The target is Nitrogen permease regulator 2 from Rhizopus.

Target sequence (possibly a single domain): MEFHGFPRIHSIFYAVFDIIKGTVVKHQVPEGSITPQTHNSSCISETDPQHGKTLIDFEAISEYIIPKKQLYKRLVTLCTNGYKVMGCPVVLNDHERYRHFRNEFRFNLCFVFEQDAETSSYEAVVRKLSRVLEGLEV

Starting minibinder: MSEELKEIIEVFAEALGDMKNPNSKVLRAFQEEIGSAKSPMDLLIAMLEILIEFSKKSEEGEALIELFAERRKQ

A model of the two together, with the target as the first chain:
């Protein structure tokens, strides 16, 4: 039973917009799968992160992962480096609660599959987990 | 703990409870992370690891996705 319509997830990563650094990976599972190191995760076993091979070129797609335009709350799918990246970018606006800069918080919880995977069955999972992140960040 | 996070924990627990021979690695990870998570974010990260492990075995992954779909439609 190698395949029955449920594609393997190779990685999940949580991208956020940082006002100083731009779009960054806040969390990734497995560690090192998307970037060699995250600022919220200590990958202390590697002294040369550029020798680790990541699944995708995050820098090449980062502007599409956290878009500037009104693509928020729409499922976004990108293909890069033989992989498919799927996520639903979210913007939270709470003038009373969020960072003083721009009063918004932008993020995307992204799932990485093989490029040829049929991933429509994961839409409910992606949206549900993104709503969990909304609750954690509010 | 957010209501959405509680719902996801319940979906994982239901999926594990429905298995006759659950993957011992996944079962151990779930039990340890629920009992020892220091923050809701740490718990979410652990559950993402578990979700990836479920996706490696097609029967378990399909069952989990169907449970997510059922709870979403409710």
């Amino acid at each position: 039973m190698e395949f029955h319509g449920f594609p393997r997830i190779h990685s999940i990563f949580y991208a956020v917009f940082d006002i100083i650094k731009g779009t960054v990976v806040k969390h990734q599972v497995p560690e090192g799968s998307i970037t060699p190191q995250t600022h919220n995760s200590s990958c202390i076993s590697e002294t040369d992160p550029q020798h680790g091979k990541t699944l995708i070129d995050f820098e090449a797609i980062s502007e599409y992962i956290i878009p500037k335009k009104q693509l928020y709350k729409r499922l976004v799918t990108l293909c890069t480096n033989g992989y498919k990246v799927m996520g639903c970018p979210v913007v939270l606006n709470d003038h009373e609660r969020y960072r003083h800069f721009r009063n918004e918080f932008r993020f995307n919880l992204c799932f990485v599959f093989e490029q040829d995977a049929e991933t429509s069955s994961y839409e409910a999972v992606v949206r549900k987990l993104s709503r969990v992140l909304e609750g954690l960040e509010v | 703990m957010s209501e959405e996070l509680k719902e996801i924990i319940e979906v994982f627990a239901e999926a594990l409870g429905d298995m006759k021979n659950p993957n011992s690695k996944v079962l151990r990870a779930f039990q340890e992370e629920i009992g020892s998570a220091k923050s809701p974010m740490d718990l979410l990260i652990a559950m993402l690891e578990i979700l990836i492990e479920f996706s490696k075995k097609s029967e378990e992954g399909e069952a989990l996705i169907e449970l997510f779909a059922e709870r979403r439609k409710q």

Every structure and binding outcome here is a computed prediction, with no experiment behind it.

What does E4->K do in the binder's first helix? Predicted binding is about the same, so the starting design remains the baseline. The glutamate packs against the target's V132, whereas the lysine finds no steady partner. The pose shifts: binder I8 also leaves V132, while binder L5 meets the target's F6 and Y122, perhaps compensating.

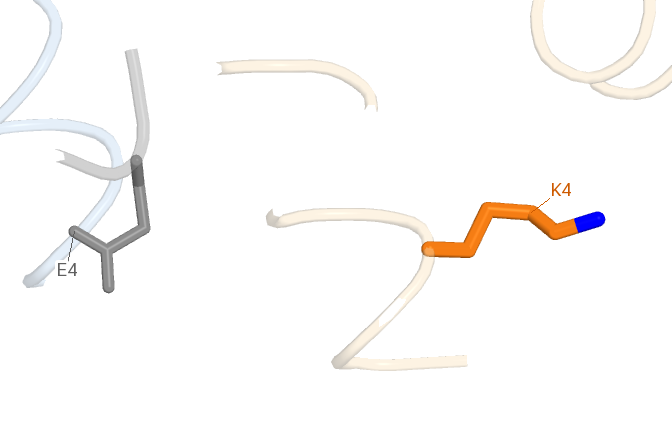
E4->K with the old binder overlaid on the new pose, the old side chain gray and the new orange; target residues, blue in these close-ups, are too distant to appear. Each close-up shows one of several predicted models, with close polar atoms joined by dashes; the discussion ignores those that don't recur across predictions.

How about L44->I and E49->A, both in helix 3? The pair ranks level with the baseline and is dropped. Isoleucine keeps the leucine's contact with target L133 and adds V132 and L136, while alanine only grazes target V29, which the glutamate packed against. Gain and loss may cancel.

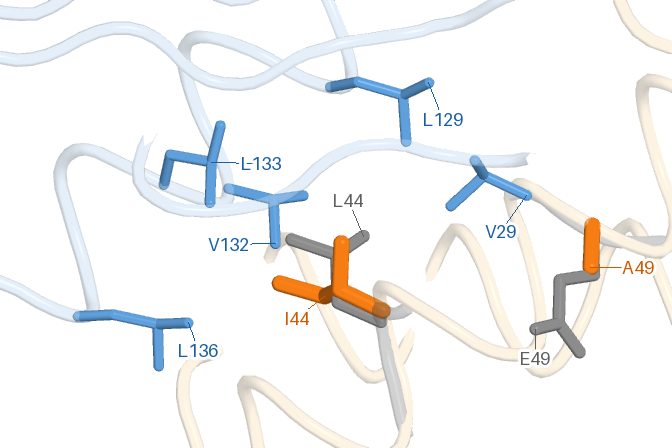
L44->I and E49->A beside target V29, V132, L133 and L136.

What happens with K57->P, in the loop after helix 3? Predicted binding is stronger, and this becomes the baseline. The lysine has no steady target contact, and the proline merely brushes the target's F3 and R8. Proline restricts the backbone, so it may help by steadying the loop.

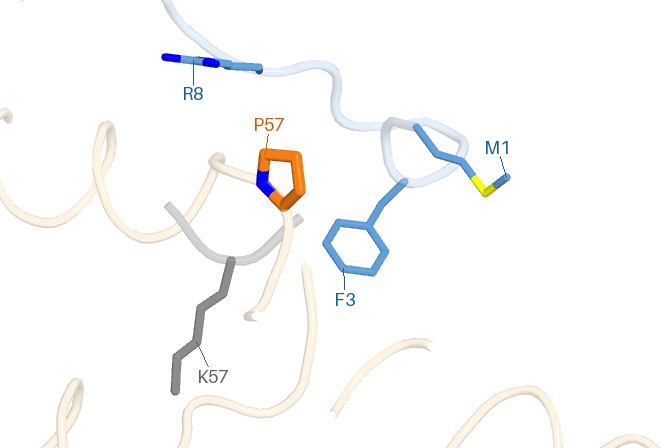
K57->P near target M1, F3 and R8, with the old binder overlaid on the new pose.

And E49->L on its own? It is predicted to diminish binding and is discarded. Both side chains pack against target V29, but binder K56 loses its contact with target R8. A greasier residue beside a valine sounds attractive, yet brings no new partner here.

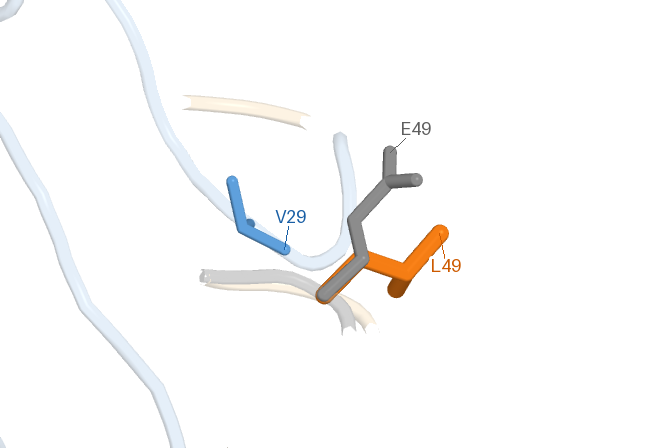
E49->L beside target V29.

What about A15->I in helix 1, with N23->S in the following loop? This design ranks better and takes over as the baseline. Alanine hardly reaches target V125, whereas isoleucine packs against both V125 and L129. Nearby, binder I8 gains target L136, V11 trades K128 and L129 for V132, and D18 forms a salt bridge with K128. Position 23 has no steady contact either way, so better hydrophobic filling at 15 is the likelier cause, though the changes are not tested separately.

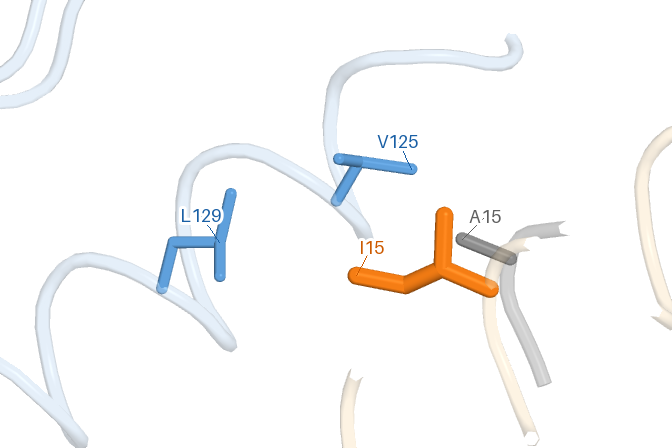
A15->I beside target V125 and L129.

How do L44->T and E49->P fare in helix 3? Predicted binding is essentially unchanged, and neither is kept. The smaller, more polar threonine only skims target L133, where leucine packed, while proline still rests on target V29. Binder M41 trades the target's H27 for L136, and L51 trades I9 for I12, suggesting some room to rearrange.

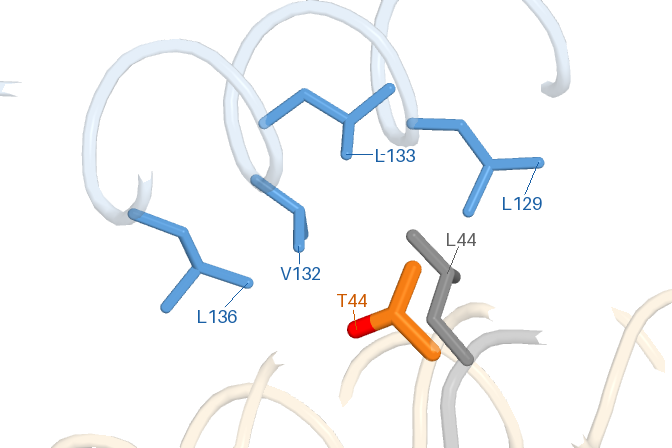
L44->T near target L129, V132, L133 and L136.

What comes of I52->W, further along that helix? It ranks about the same, so the baseline stands. Isoleucine packs against the target's I9, S11, I12 and V29. Tryptophan gives up S11 and I12 but reaches P30 and hydrogen-bonds to the backbone of I9 and H10, apparently an even exchange.

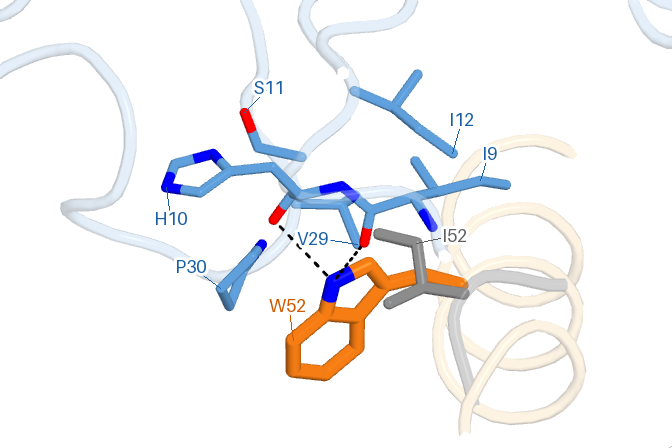
I52->W among target I9, H10, S11, I12, V29 and P30.

What about M41->E and I45->V, early in helix 3? Predicted binding is weaker, and both are dropped. Glutamate keeps the methionine's contact with target H27 but loses L133, and the shorter valine retreats from H27. A charge beside hydrophobic surface and thinner packing could each contribute.

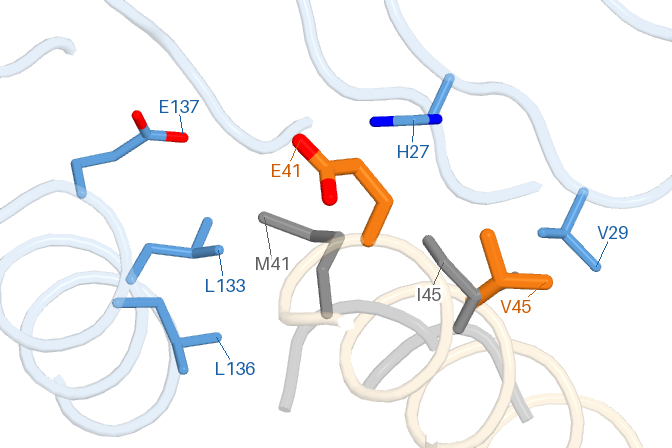
M41->E and I45->V near target H27, V29, L133, L136 and E137.

How does the binder take I15->F, S55->M and P57->K together? It ranks far worse and is rejected. The complex can no longer be placed with confidence, so new contacts cannot be read. In the baseline, I15 fits against target V125 and L129, while S55 packs against target R8 and I9 and hydrogen-bonds to the I9 backbone. Larger residues may crowd both sites, and the earlier proline gain is undone, but the blame cannot be divided.

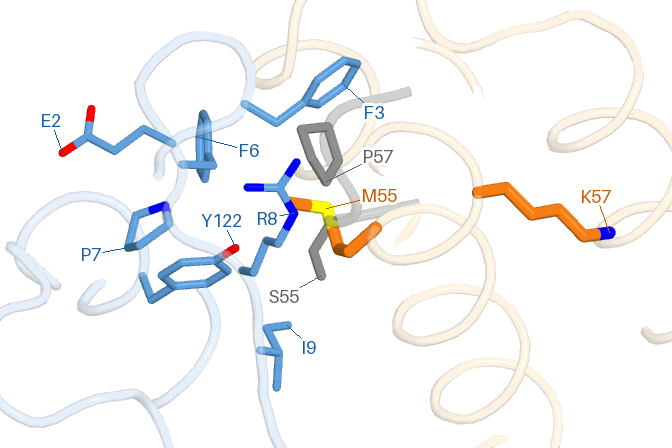
S55->M and P57->K near target F6, P7, R8, I9 and Y122.

What do I8->W and E14->D do in helix 1? They are predicted to diminish binding and are not kept. Tryptophan adds target V132 to the isoleucine's L136 contact, but binder E4, E7 and F12 lose contacts along that same target helix. Aspartate, shorter than glutamate, loses the salt bridge to target K128. Either bulk or lost reach could be responsible.

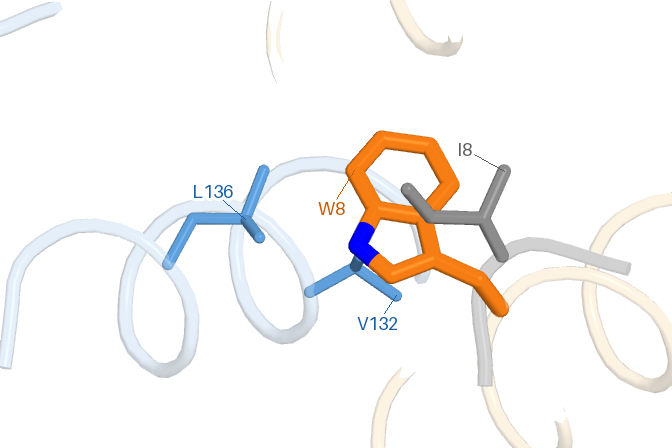
I8->W beside target V132 and L136.

And I8->V, with K20->V in the loop after helix 1? The design ranks worse, leaving the baseline in place. At position 8, valine only grazes target L136, where isoleucine packed. Position 20 has no steady target contact before or after, so lost packing is plausible, although an effect on the loop remains possible.

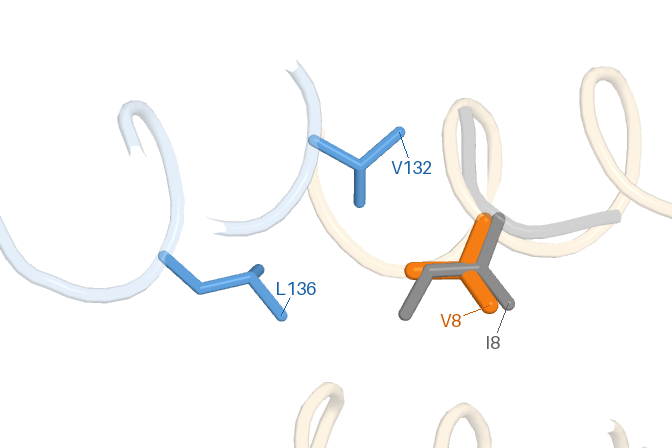
I8->V near target V132 and L136.

What happens when E4->K joins N21->P in a loop and E33->L in helix 2? Predicted binding is stronger, and all three enter the baseline. Lysine packs against target L136 just as glutamate did, positions 21 and 33 have no steady target contact, and binder M41 loses target H27. The contacts do not explain the gain. E4->K alone was neutral on the starting design, so stabilization of the binder by the other changes is one possibility.

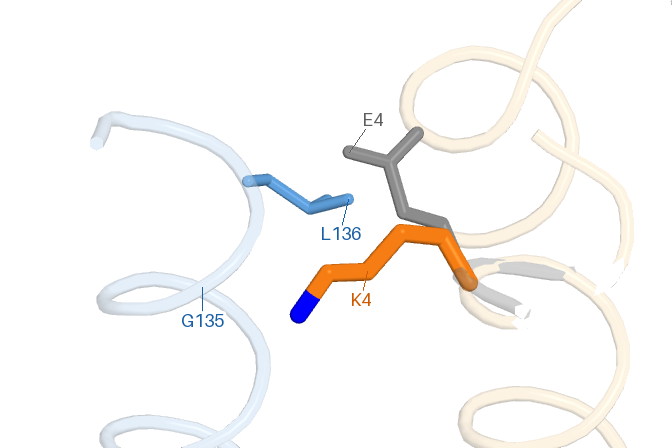
E4->K beside target G135 and L136.

Does G35->A in helix 2 matter? The ranking hardly moves, and glycine stays. Alanine generally suits helices better, but neither residue has a steady contact with the target.

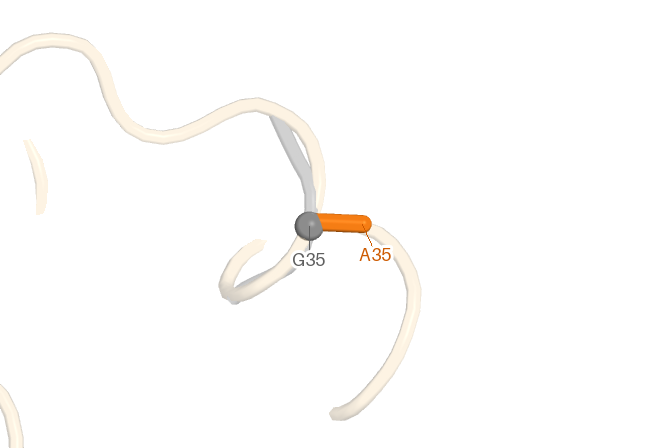
G35->A, with no target residue close enough to draw.

What about E7->R and D18->L in helix 1, plus S58->E in helix 4? Predicted binding holds about level, and the baseline is unchanged. Arginine loosens the contact with target V132, leucine gives up the salt bridge to target K128, and position 58 remains without a steady partner. Binder V11 now packs against K128 and M41 regains target H27, which may offset the losses.

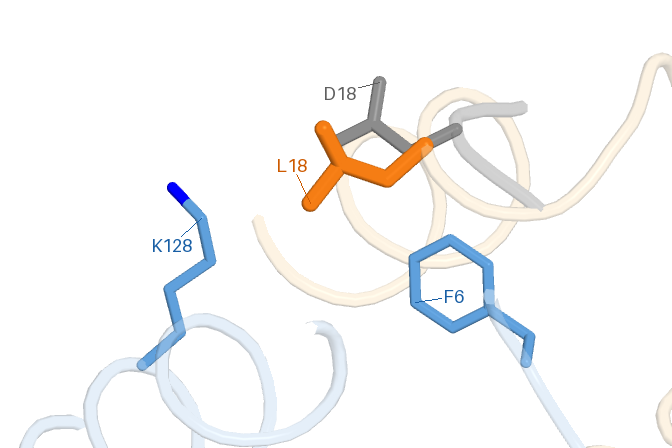
D18->L near target F6 and K128.

How does M41->K fare alongside S58->E? The pair ranks worse and is set aside. Methionine packs against target L133 and L136, while lysine only brushes L136. Position 58 again makes no steady contact. With both charges at 41 now appearing in poorer designs, this spot seems to prefer a hydrophobic side chain.

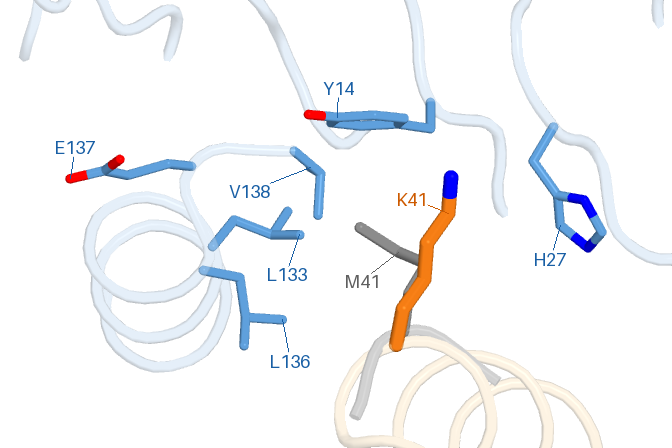
M41->K near target H27, L133, L136 and E137.

What does Q31->A do in helix 2? Predicted binding stays much the same, so glutamine is retained. Neither side chain engages the target steadily.

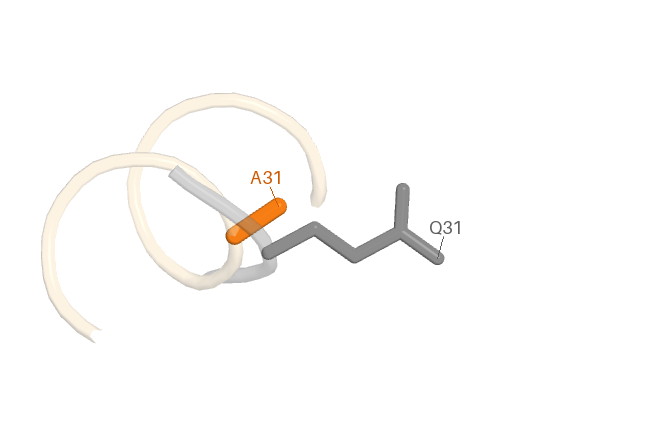
Q31->A, with no target residue near enough to show.

How about I8->V in helix 1, with I45->F and L51->A in helix 3? Predicted binding is weaker, and the set is discarded. Phenylalanine adds target Y14 to the existing H27 contact. However, valine again slackens against target L136, and alanine loses the leucine's packing on target F111 and nearly all of it on I9. The two truncations probably outweigh anything the ring adds.

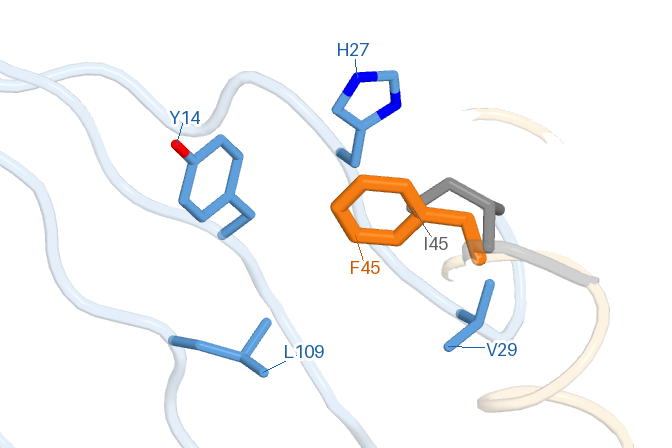
I45->F among target Y14, H27, V29 and L109.

What follows from E60->S in helix 4? It ranks worse and is not adopted. Neither residue contacts the target steadily, and binder M41 even regains target H27, so the contacts offer no explanation. Serine's weaker preference for helices might play a part.

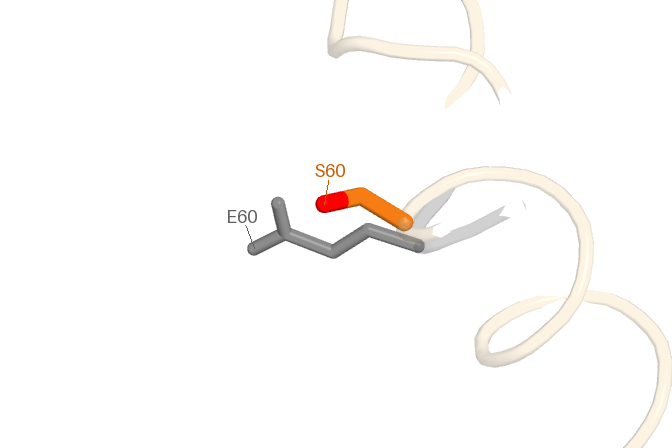
E60->S, with no target residue within drawing range.

And E7->R with A29->G in helix 2? The combination is predicted to diminish binding and is dropped. Arginine only skims target R131 and V132, where glutamate packed against V132. Binder D18 loses its salt bridge to target K128, and K56 leaves target R8. Position 29 has no steady contact, but since E7->R appeared earlier in a neutral trial, glycine loosening the helix is a reasonable suspect.

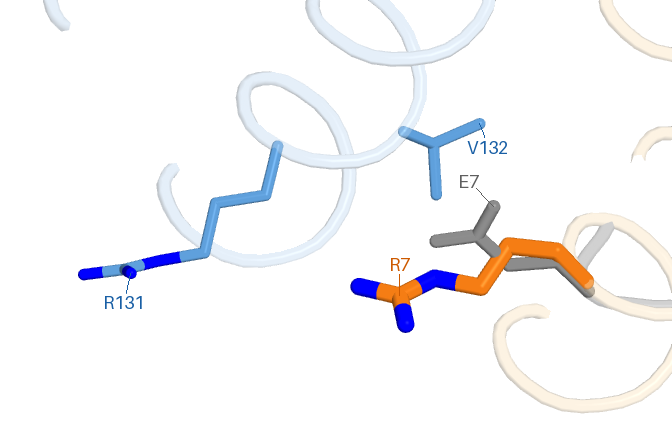
E7->R near target R131 and V132.

The best design overall carries E4->K, A15->I, N21->P, N23->S, E33->L and K57->P. It ranks far better than the start and has a confidently predicted interface.

Final sequence: MSEKLKEIIEVFAEILGDMKPPSSKVLRAFQELIGSAKSPMDLLIAMLEILIEFSKPSEEGEALIELFAERRKQ

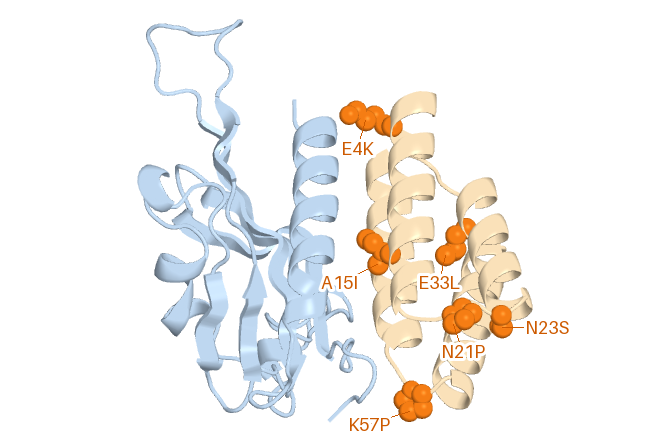
The final complex, with the target pale blue, the binder pale orange and the changed side chains as orange spheres.

For this target, the predictions favor hydrophobic packing from two binder helices. In helix 1, I8, V11, F12 and I15 cover the target's V125, L129, V132 and L136, with isoleucine the best-supported choice at 8 and 15. Binder M19 meets target F6 and Y122. Acidic E14 and D18 pair with target K128, though the D18 bridge appears dispensable.

In helix 3, the predictions favor hydrophobic M41 against target L133 and L136, and substantial nonpolar side chains at 45, 48, 51 and 52 against target H27, I12, F111, I9 and V29. Position 44 appears tolerant, and 52 accepts tryptophan. Small, polar S55 bonds to the target's I9 backbone, and proline is preferred in the loop at 57.

The changes to avoid, mostly judged from combined trials, are charge at 41, smaller residues at 8, 45 or 51, extra bulk at 8, 15 or 55, and a shorter acid at 14. Leucine at 49 and serine at 60 each weaken predicted binding on their own, the latter a reminder that residues away from the interface count too.